# Designing a minibinder against the LacX-related protein of Gemmiger formicilis

Target, the LacX-related protein: MEKTVRHTLAVYNPSEPELRFGIGYHPAFAIPFDDAHTPADYEFRFDKLESPLCVSCLPNGLLNGTDYHYLARNTRTVPLTDDLFDNDSHCMLNLRSKTLAIVEKDTGRAVRCNIEGYPYVLIWSKPEKPYRFVCIEPWHSLPGEENGPLTWEDRPCAAALHPGETWSTTLCTTFER

Starting minibinder: DRFTVTIRVDRTKNSVIIQLRYEDDGIPVASITIFFGFDFVDDDDDDDDPDLELKLEVELDDDDDN

Modelled complex:
């Protein structure tokens, strides 16, 4: 039995000038799904083969701005290892997959998010052990860079909305049994 | 055993934060946090200041077909 929750955000510009904004989702999903499991029983799963190219993060969670690295190569899975988030989040660019899930390997129980159409997808948890949750974060804008612009108008990745325009996005989260 | 909603506005960071906490039988299973950033105009006396409107709709869909 599956349950799906949809969070639709709509942004409207009733003003006369063009305005810029950033928007994203930061869902956190509790793991393990029961007391019989541990974090080692879980992995992130893409629905296509991926070599996720990531923007490197600083320890404070802000983006490095210049450095890139591959999280993995030619894989559908990233194991939830104890050290995965020691350097904070992984901000993945231009993924091919339409969904990303956290999956309990022995049962197939999962939480799955749509990621199609999001230029940035982060995975994260606190670097404390054991993990008590994981995040799958689809964003239409990047988090701030250290020492970068403080206003959305000055950020080159910020979306723009003309007068009278409405922009929308939907996060579909499915709890799979 | 559905969700609760918390909304915070942080004008010092030009952001609105909406948090929904989802529970199953009283046990927290998910927290959906939404970040919306735009340049706030700090004023209560000028109707010409630009502003964006954000609307959130939440739909729960159960595939047991009723």

All structures and binding effects described here were predicted by computer, and none was measured.

## Binder strands 2, 3 and 4

The first mutant was L20T, on binder strand 2, where the leucine lay against target H7. It was predicted to be neutral, so the starting design remained the template. The threonine kept that contact and added a hydrogen bond, perhaps offsetting its smaller nonpolar surface.

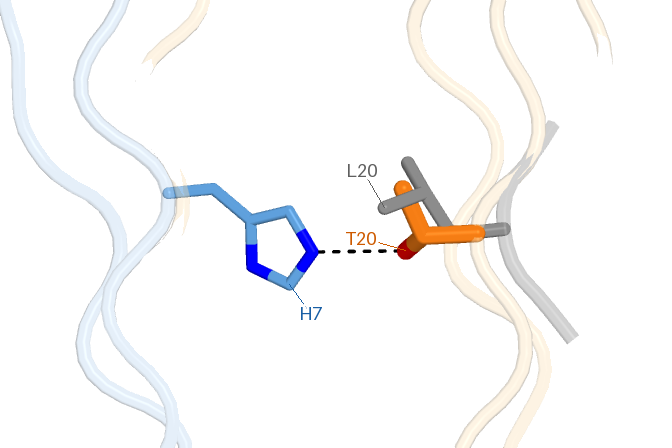
L20T beside target H7, with the old side chain in gray, the new one in orange and target residues in blue. Throughout, dashed lines are the polar contacts of just the one model drawn; the text goes by what most predictions agree on, which may be fewer bonds.

F35L changed a strand 3 residue that paired through its backbone with target G24 and rested on target H26 and W139. The prediction was again neutral, and the edit was dropped. Leucine preserved these contacts, suggesting that a ring was not required.

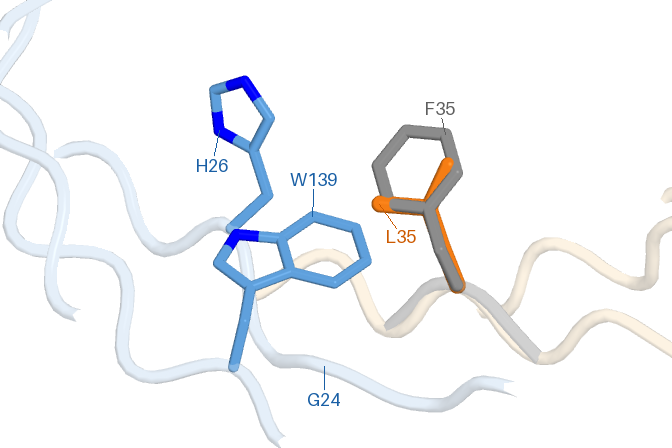
F35L with target G24, H26 and W139.

E53L+D61A altered strand 4. Binder E53 paired with target Y12 and touched Y12 and P14, while binder D61 paired with target T4 and formed a salt bridge to target R6. Predicted to be neutral, this mutant was not kept. L53 took over the glutamate's contacts, and A61 lost the salt bridge but stayed paired. The backbone probably mattered most at both positions.

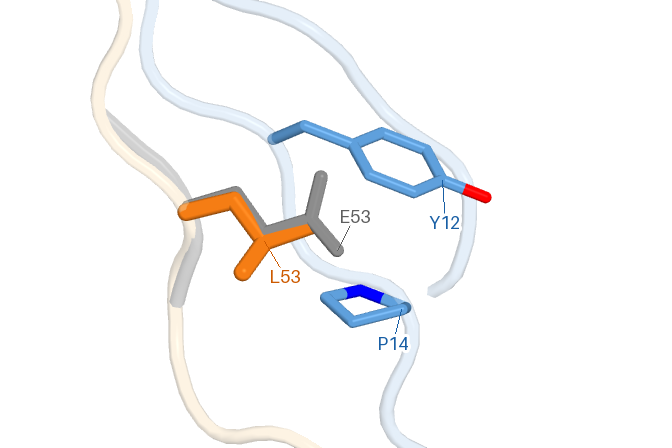
E53L with target Y12 and P14.

## Strand 3 and the loop leading into it

In S31V+G37F, both original residues made only backbone hydrogen bonds, S31 to target A28 and G37 to target G22. The pair was predicted to be beneficial and became the template. Both bonds survived, and F37 laid its ring against target G22 and W152, while binder D39 lost its hydrogen bonds to the backbone of target W152 and E153. Burying a ring beside tryptophan was a plausible gain, though the edits were not tested separately.

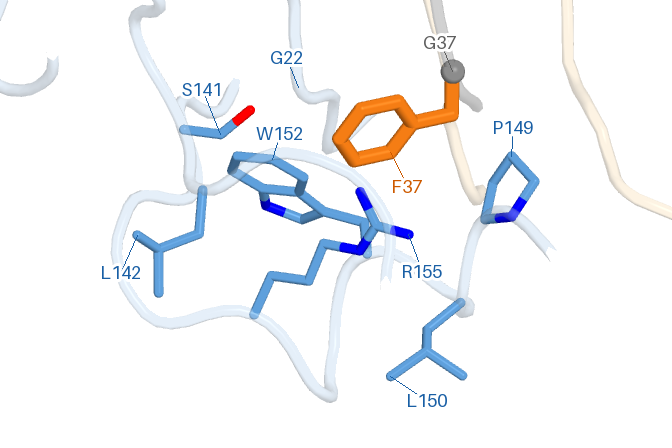
G37F among target residues including G22, L142 and W152.

V31A trimmed the new valine, whose only contact was its backbone pairing with target A28. The effect was predicted to be neutral, and valine stayed. Alanine paired in the same way, so the valine side chain apparently offered the target little.

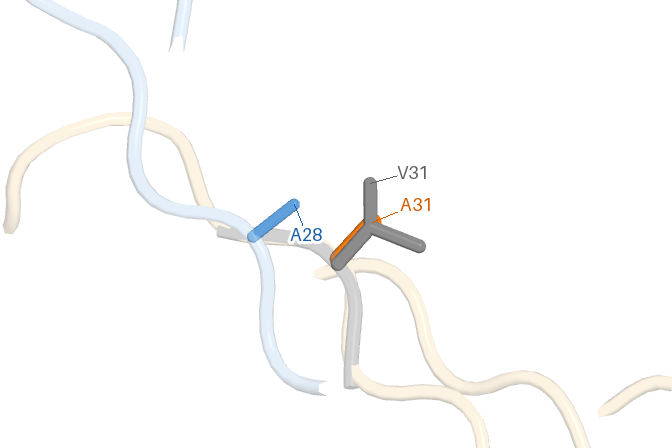
V31A opposite target A28.

D39F+L54N replaced an aspartate now paired with target R20 and a strand 4 leucine that sat on target L9. This mutant was predicted to be strongly deleterious and was discarded. No reliable bound arrangement emerged, leaving no contacts to interpret. Either a bulky ring at 39 or a polar amide against target L9 could have been responsible.

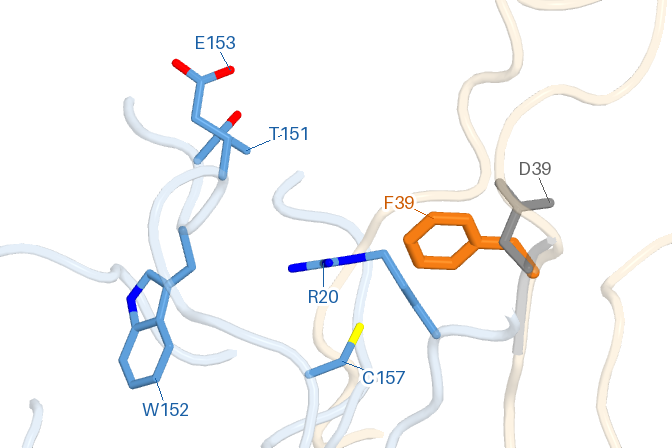
D39F with target R20, T151, W152, E153 and C157.

P28I changed a loop proline that touched target F33 and F175. It was predicted to be neutral and was not adopted. The isoleucine only grazed target A30, and binder I27 came off target F175, which suggested that these loop contacts were dispensable.

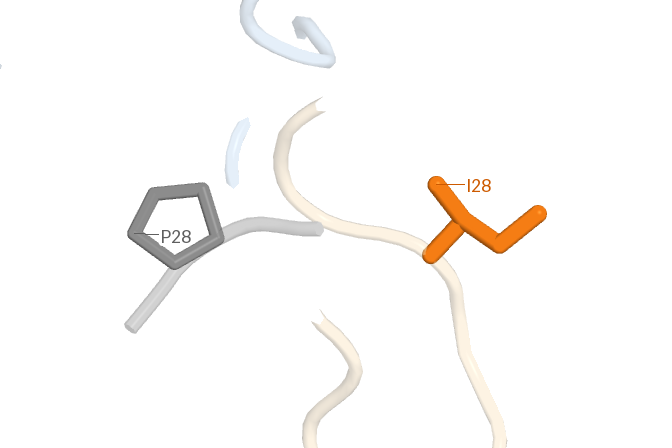
P28I, with the old binder superimposed on the new pose and no target residue near enough to draw.

F38L removed a strand 3 ring that nestled against target L19 and F21. Here the prediction was strongly deleterious, and F38 was retained. Leucine reached neither partner and merely brushed target W152. Binder D39 also lost its pairing with target R20, and binder F40 left target P17 and L19. The ring seemed to anchor this whole end of the strand.

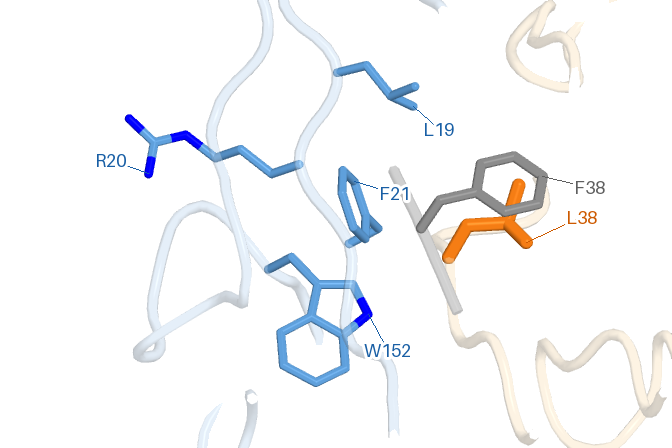
F38L with target L19, R20, F21 and W152.

## The end of strand 3 and the length of strand 4

D39E+D51Y changed two aspartates that bonded through their backbones, D39 to target R20 and D51 to target S15. The combination was predicted to be beneficial and was carried forward as the template. With both bonds intact, E39 reached target W152, despite nearing the like charge of target E153, and Y51 lay on target P14. Binder F37 also picked up target L142 and P143. Added packing was the likely reason, and rings often stack well on proline, but this mutant could not apportion the credit.

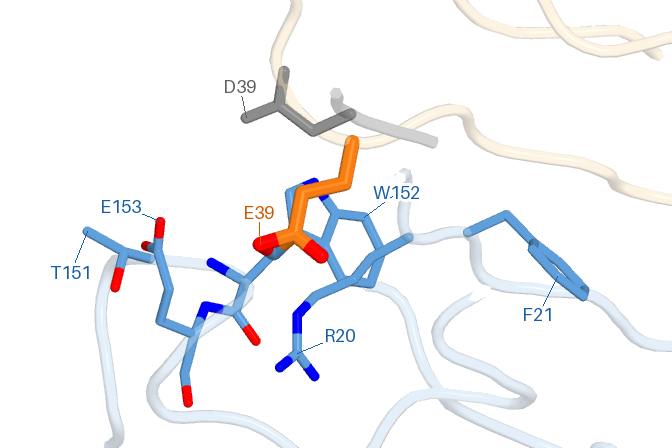
D39E with target R20, F21, T151, W152 and E153.

E53D shortened a residue that paired with and leaned on target Y12. It was predicted to be neutral, leaving the template unchanged. Aspartate kept both interactions. As with the earlier leucine, the side chain at 53 appeared to matter little.

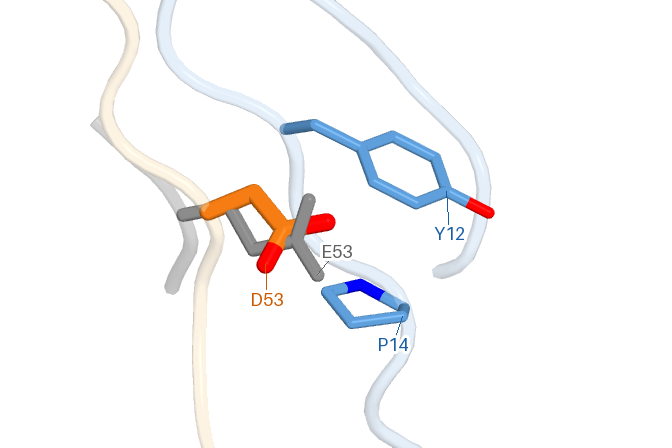
E53D with target Y12 and P14.

In L56Q+D63K, the leucine had rested on target L9, and the aspartate had paired with target E2, close to its negative charge. The mutant was predicted to be deleterious and was set aside. Q56 exchanged its L9 contact for a hydrogen bond to target H7, which binder Y22 and I32 no longer touched. K63 stayed paired and removed the like-charge approach. Lost nonpolar packing may have outweighed any electrostatic relief, although neither edit was tried alone.

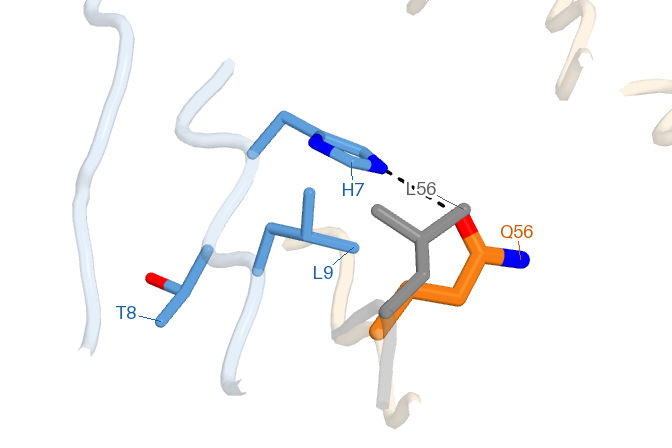
L56Q with target H7, T8 and L9.

## The middle of the paired strands

F36Y+V58M involved a ring seated among target V11, F21 and I23 and a valine touching target H7. A strongly deleterious effect was predicted, and the template stood. Both new residues kept the same partners, though binder Y22 lost target H7 and binder F38 lost target L19. These shifts did not clearly explain so large a penalty. A hydroxyl in a nonpolar pocket or crowding by methionine might have contributed.

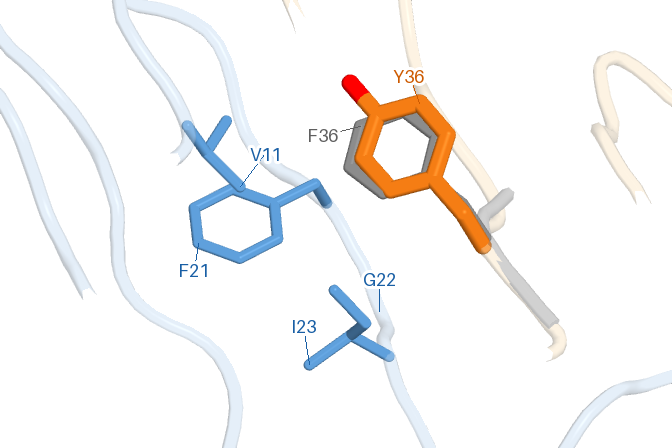
F36Y with target V11, F21, G22 and I23.

F36H+E39D revisited that ring and shortened the glutamate that paired with target R20 and touched target W152. This pair was predicted to be deleterious and was not kept. H36 held the same neighbors and bonded to the backbone of target G22. D39 still touched W152 but lost its pairing, and binder F38 again left target L19. Both mutants at 36 fitted a pocket that disfavored polar groups, but each carried a second edit.

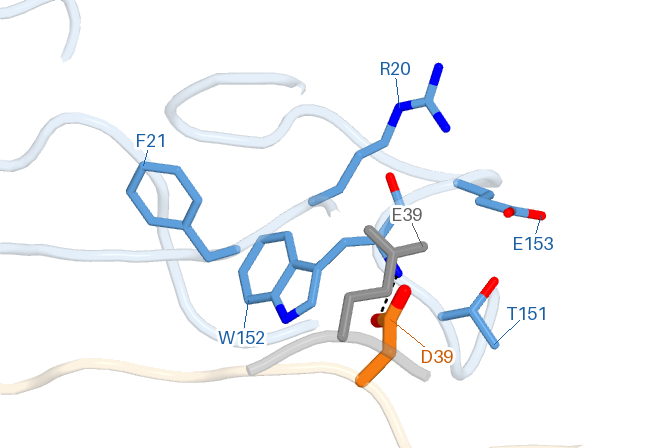
E39D with target R20, F21, T151, W152 and E153.

V31L+E57S changed residues that met the target only through backbone pairing, with A28 and T8 respectively. It too was predicted to be deleterious and was dropped. Both pairings persisted, and the only contact lost was between binder F38 and target L19, so the cause remained unclear.

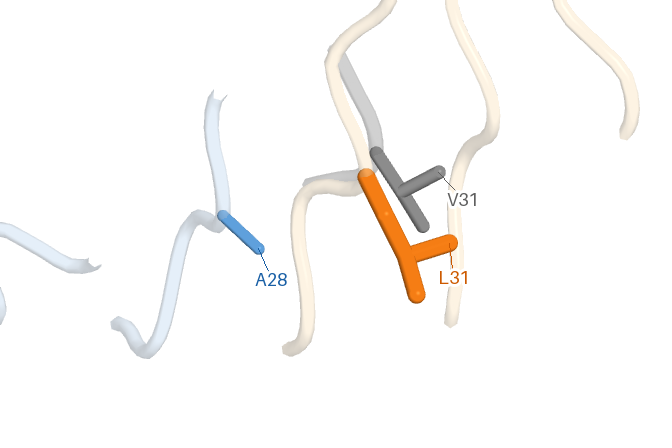
V31L opposite target A28.

I32F enlarged a strand 3 side chain lying against target H7 and P27. The edit was predicted to be beneficial, and the mutant became the template. Phenylalanine kept those partners and extended to target F29, L171 and T173, while binder Y22 moved from target H7 to F175. The ring probably filled a largely nonpolar hollow that isoleucine had only partly occupied.

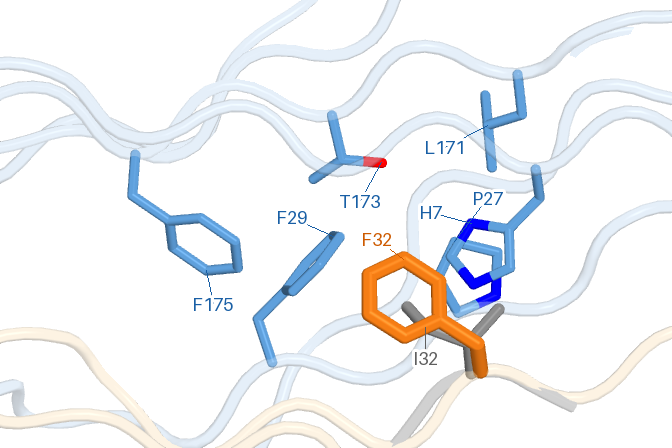
I32F with target H7, P27, F29, L171, T173 and F175.

## The two ends of strand 4

Y51E replaced the tyrosine that covered target P14 and bonded through its backbone to target S15. Predicted to be deleterious, it was not adopted. Glutamate kept the bond but lost the proline contact, and binder F32 lost target L171. This single edit supported a real role for the ring at 51 in the predictions, consistent with the earlier gain when it replaced aspartate.

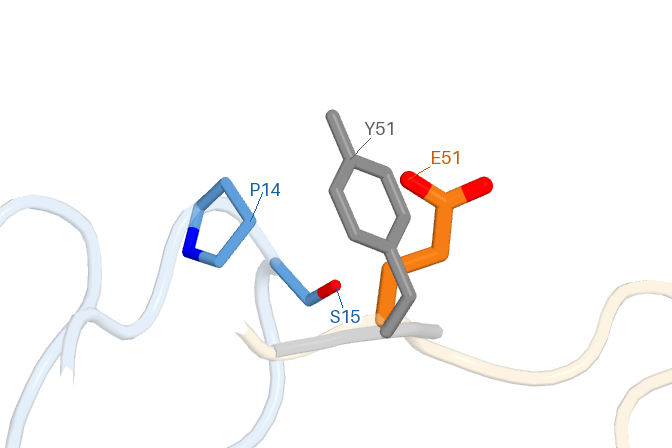
Y51E with target P14 and S15.

Y51E+D63N combined the same replacement of the tyrosine on target P14 with a change to the aspartate paired with target E2. The outcome was likewise predicted to be deleterious, and the template was retained. E51 again missed P14, while N63 stayed paired and touched E2 without the charge repulsion. Removing that charge apparently could not make up for the missing ring.

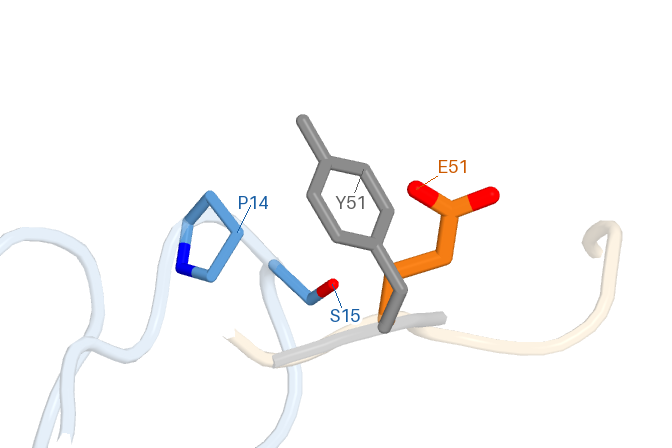
Y51E, in the mutant also carrying D63N, with target P14 and S15.

## The complete interface

The best design was the I32F template, carrying S31V+I32F+G37F+D39E+D51Y. It was predicted to bind far better than the start, with a confidently modelled interface.

Final minibinder: DRFTVTIRVDRTKNSVIIQLRYEDDGIPVAVFTIFFFFEFVDDDDDDDDPYLELKLEVELDDDDDN

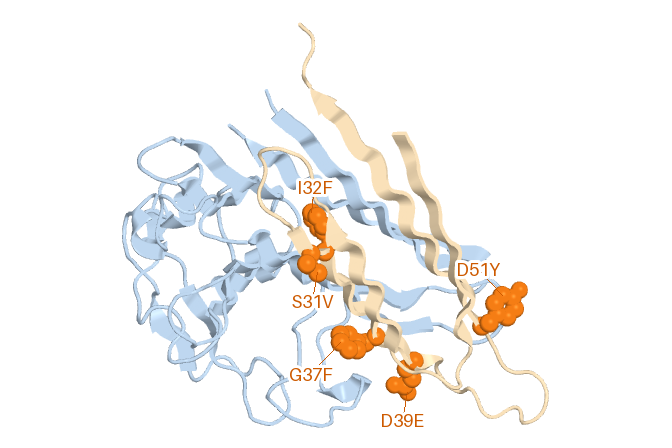
The final complex, with the target in pale blue, the binder in pale orange and the side chains that differ from the start as orange spheres.

The predictions favored a binder that paired with two target strands, running strand 3 and its flanking loops along target E18 to A30 and strand 4 along target E2 to Y12. On that framework, they favored large nonpolar side chains. The clearest evidence, from single edits, supported phenylalanine at binder 32 reaching target F29 and L171, phenylalanine at 38 on target L19 and F21, and tyrosine at 51 on target P14.

Paired edits gave weaker support for F37 beside target W152, E39 paired with target R20, F36 among target V11, F21 and I23, and leucines at 54 and 56 over target L9. Binder positions 20, 28, 35, 53 and 61 tolerated the substitutions tried, and position 31 accepted alanine.

The predictions argued against shrinking F38, putting an acid at 51 and, less certainly, introducing polar groups at 36, 54 or 56. Extra hydrogen bonds and relief of the like charge near target E2 never produced a predicted improvement in the mutants that had them, whereas every improved mutant set a new aromatic ring against the target.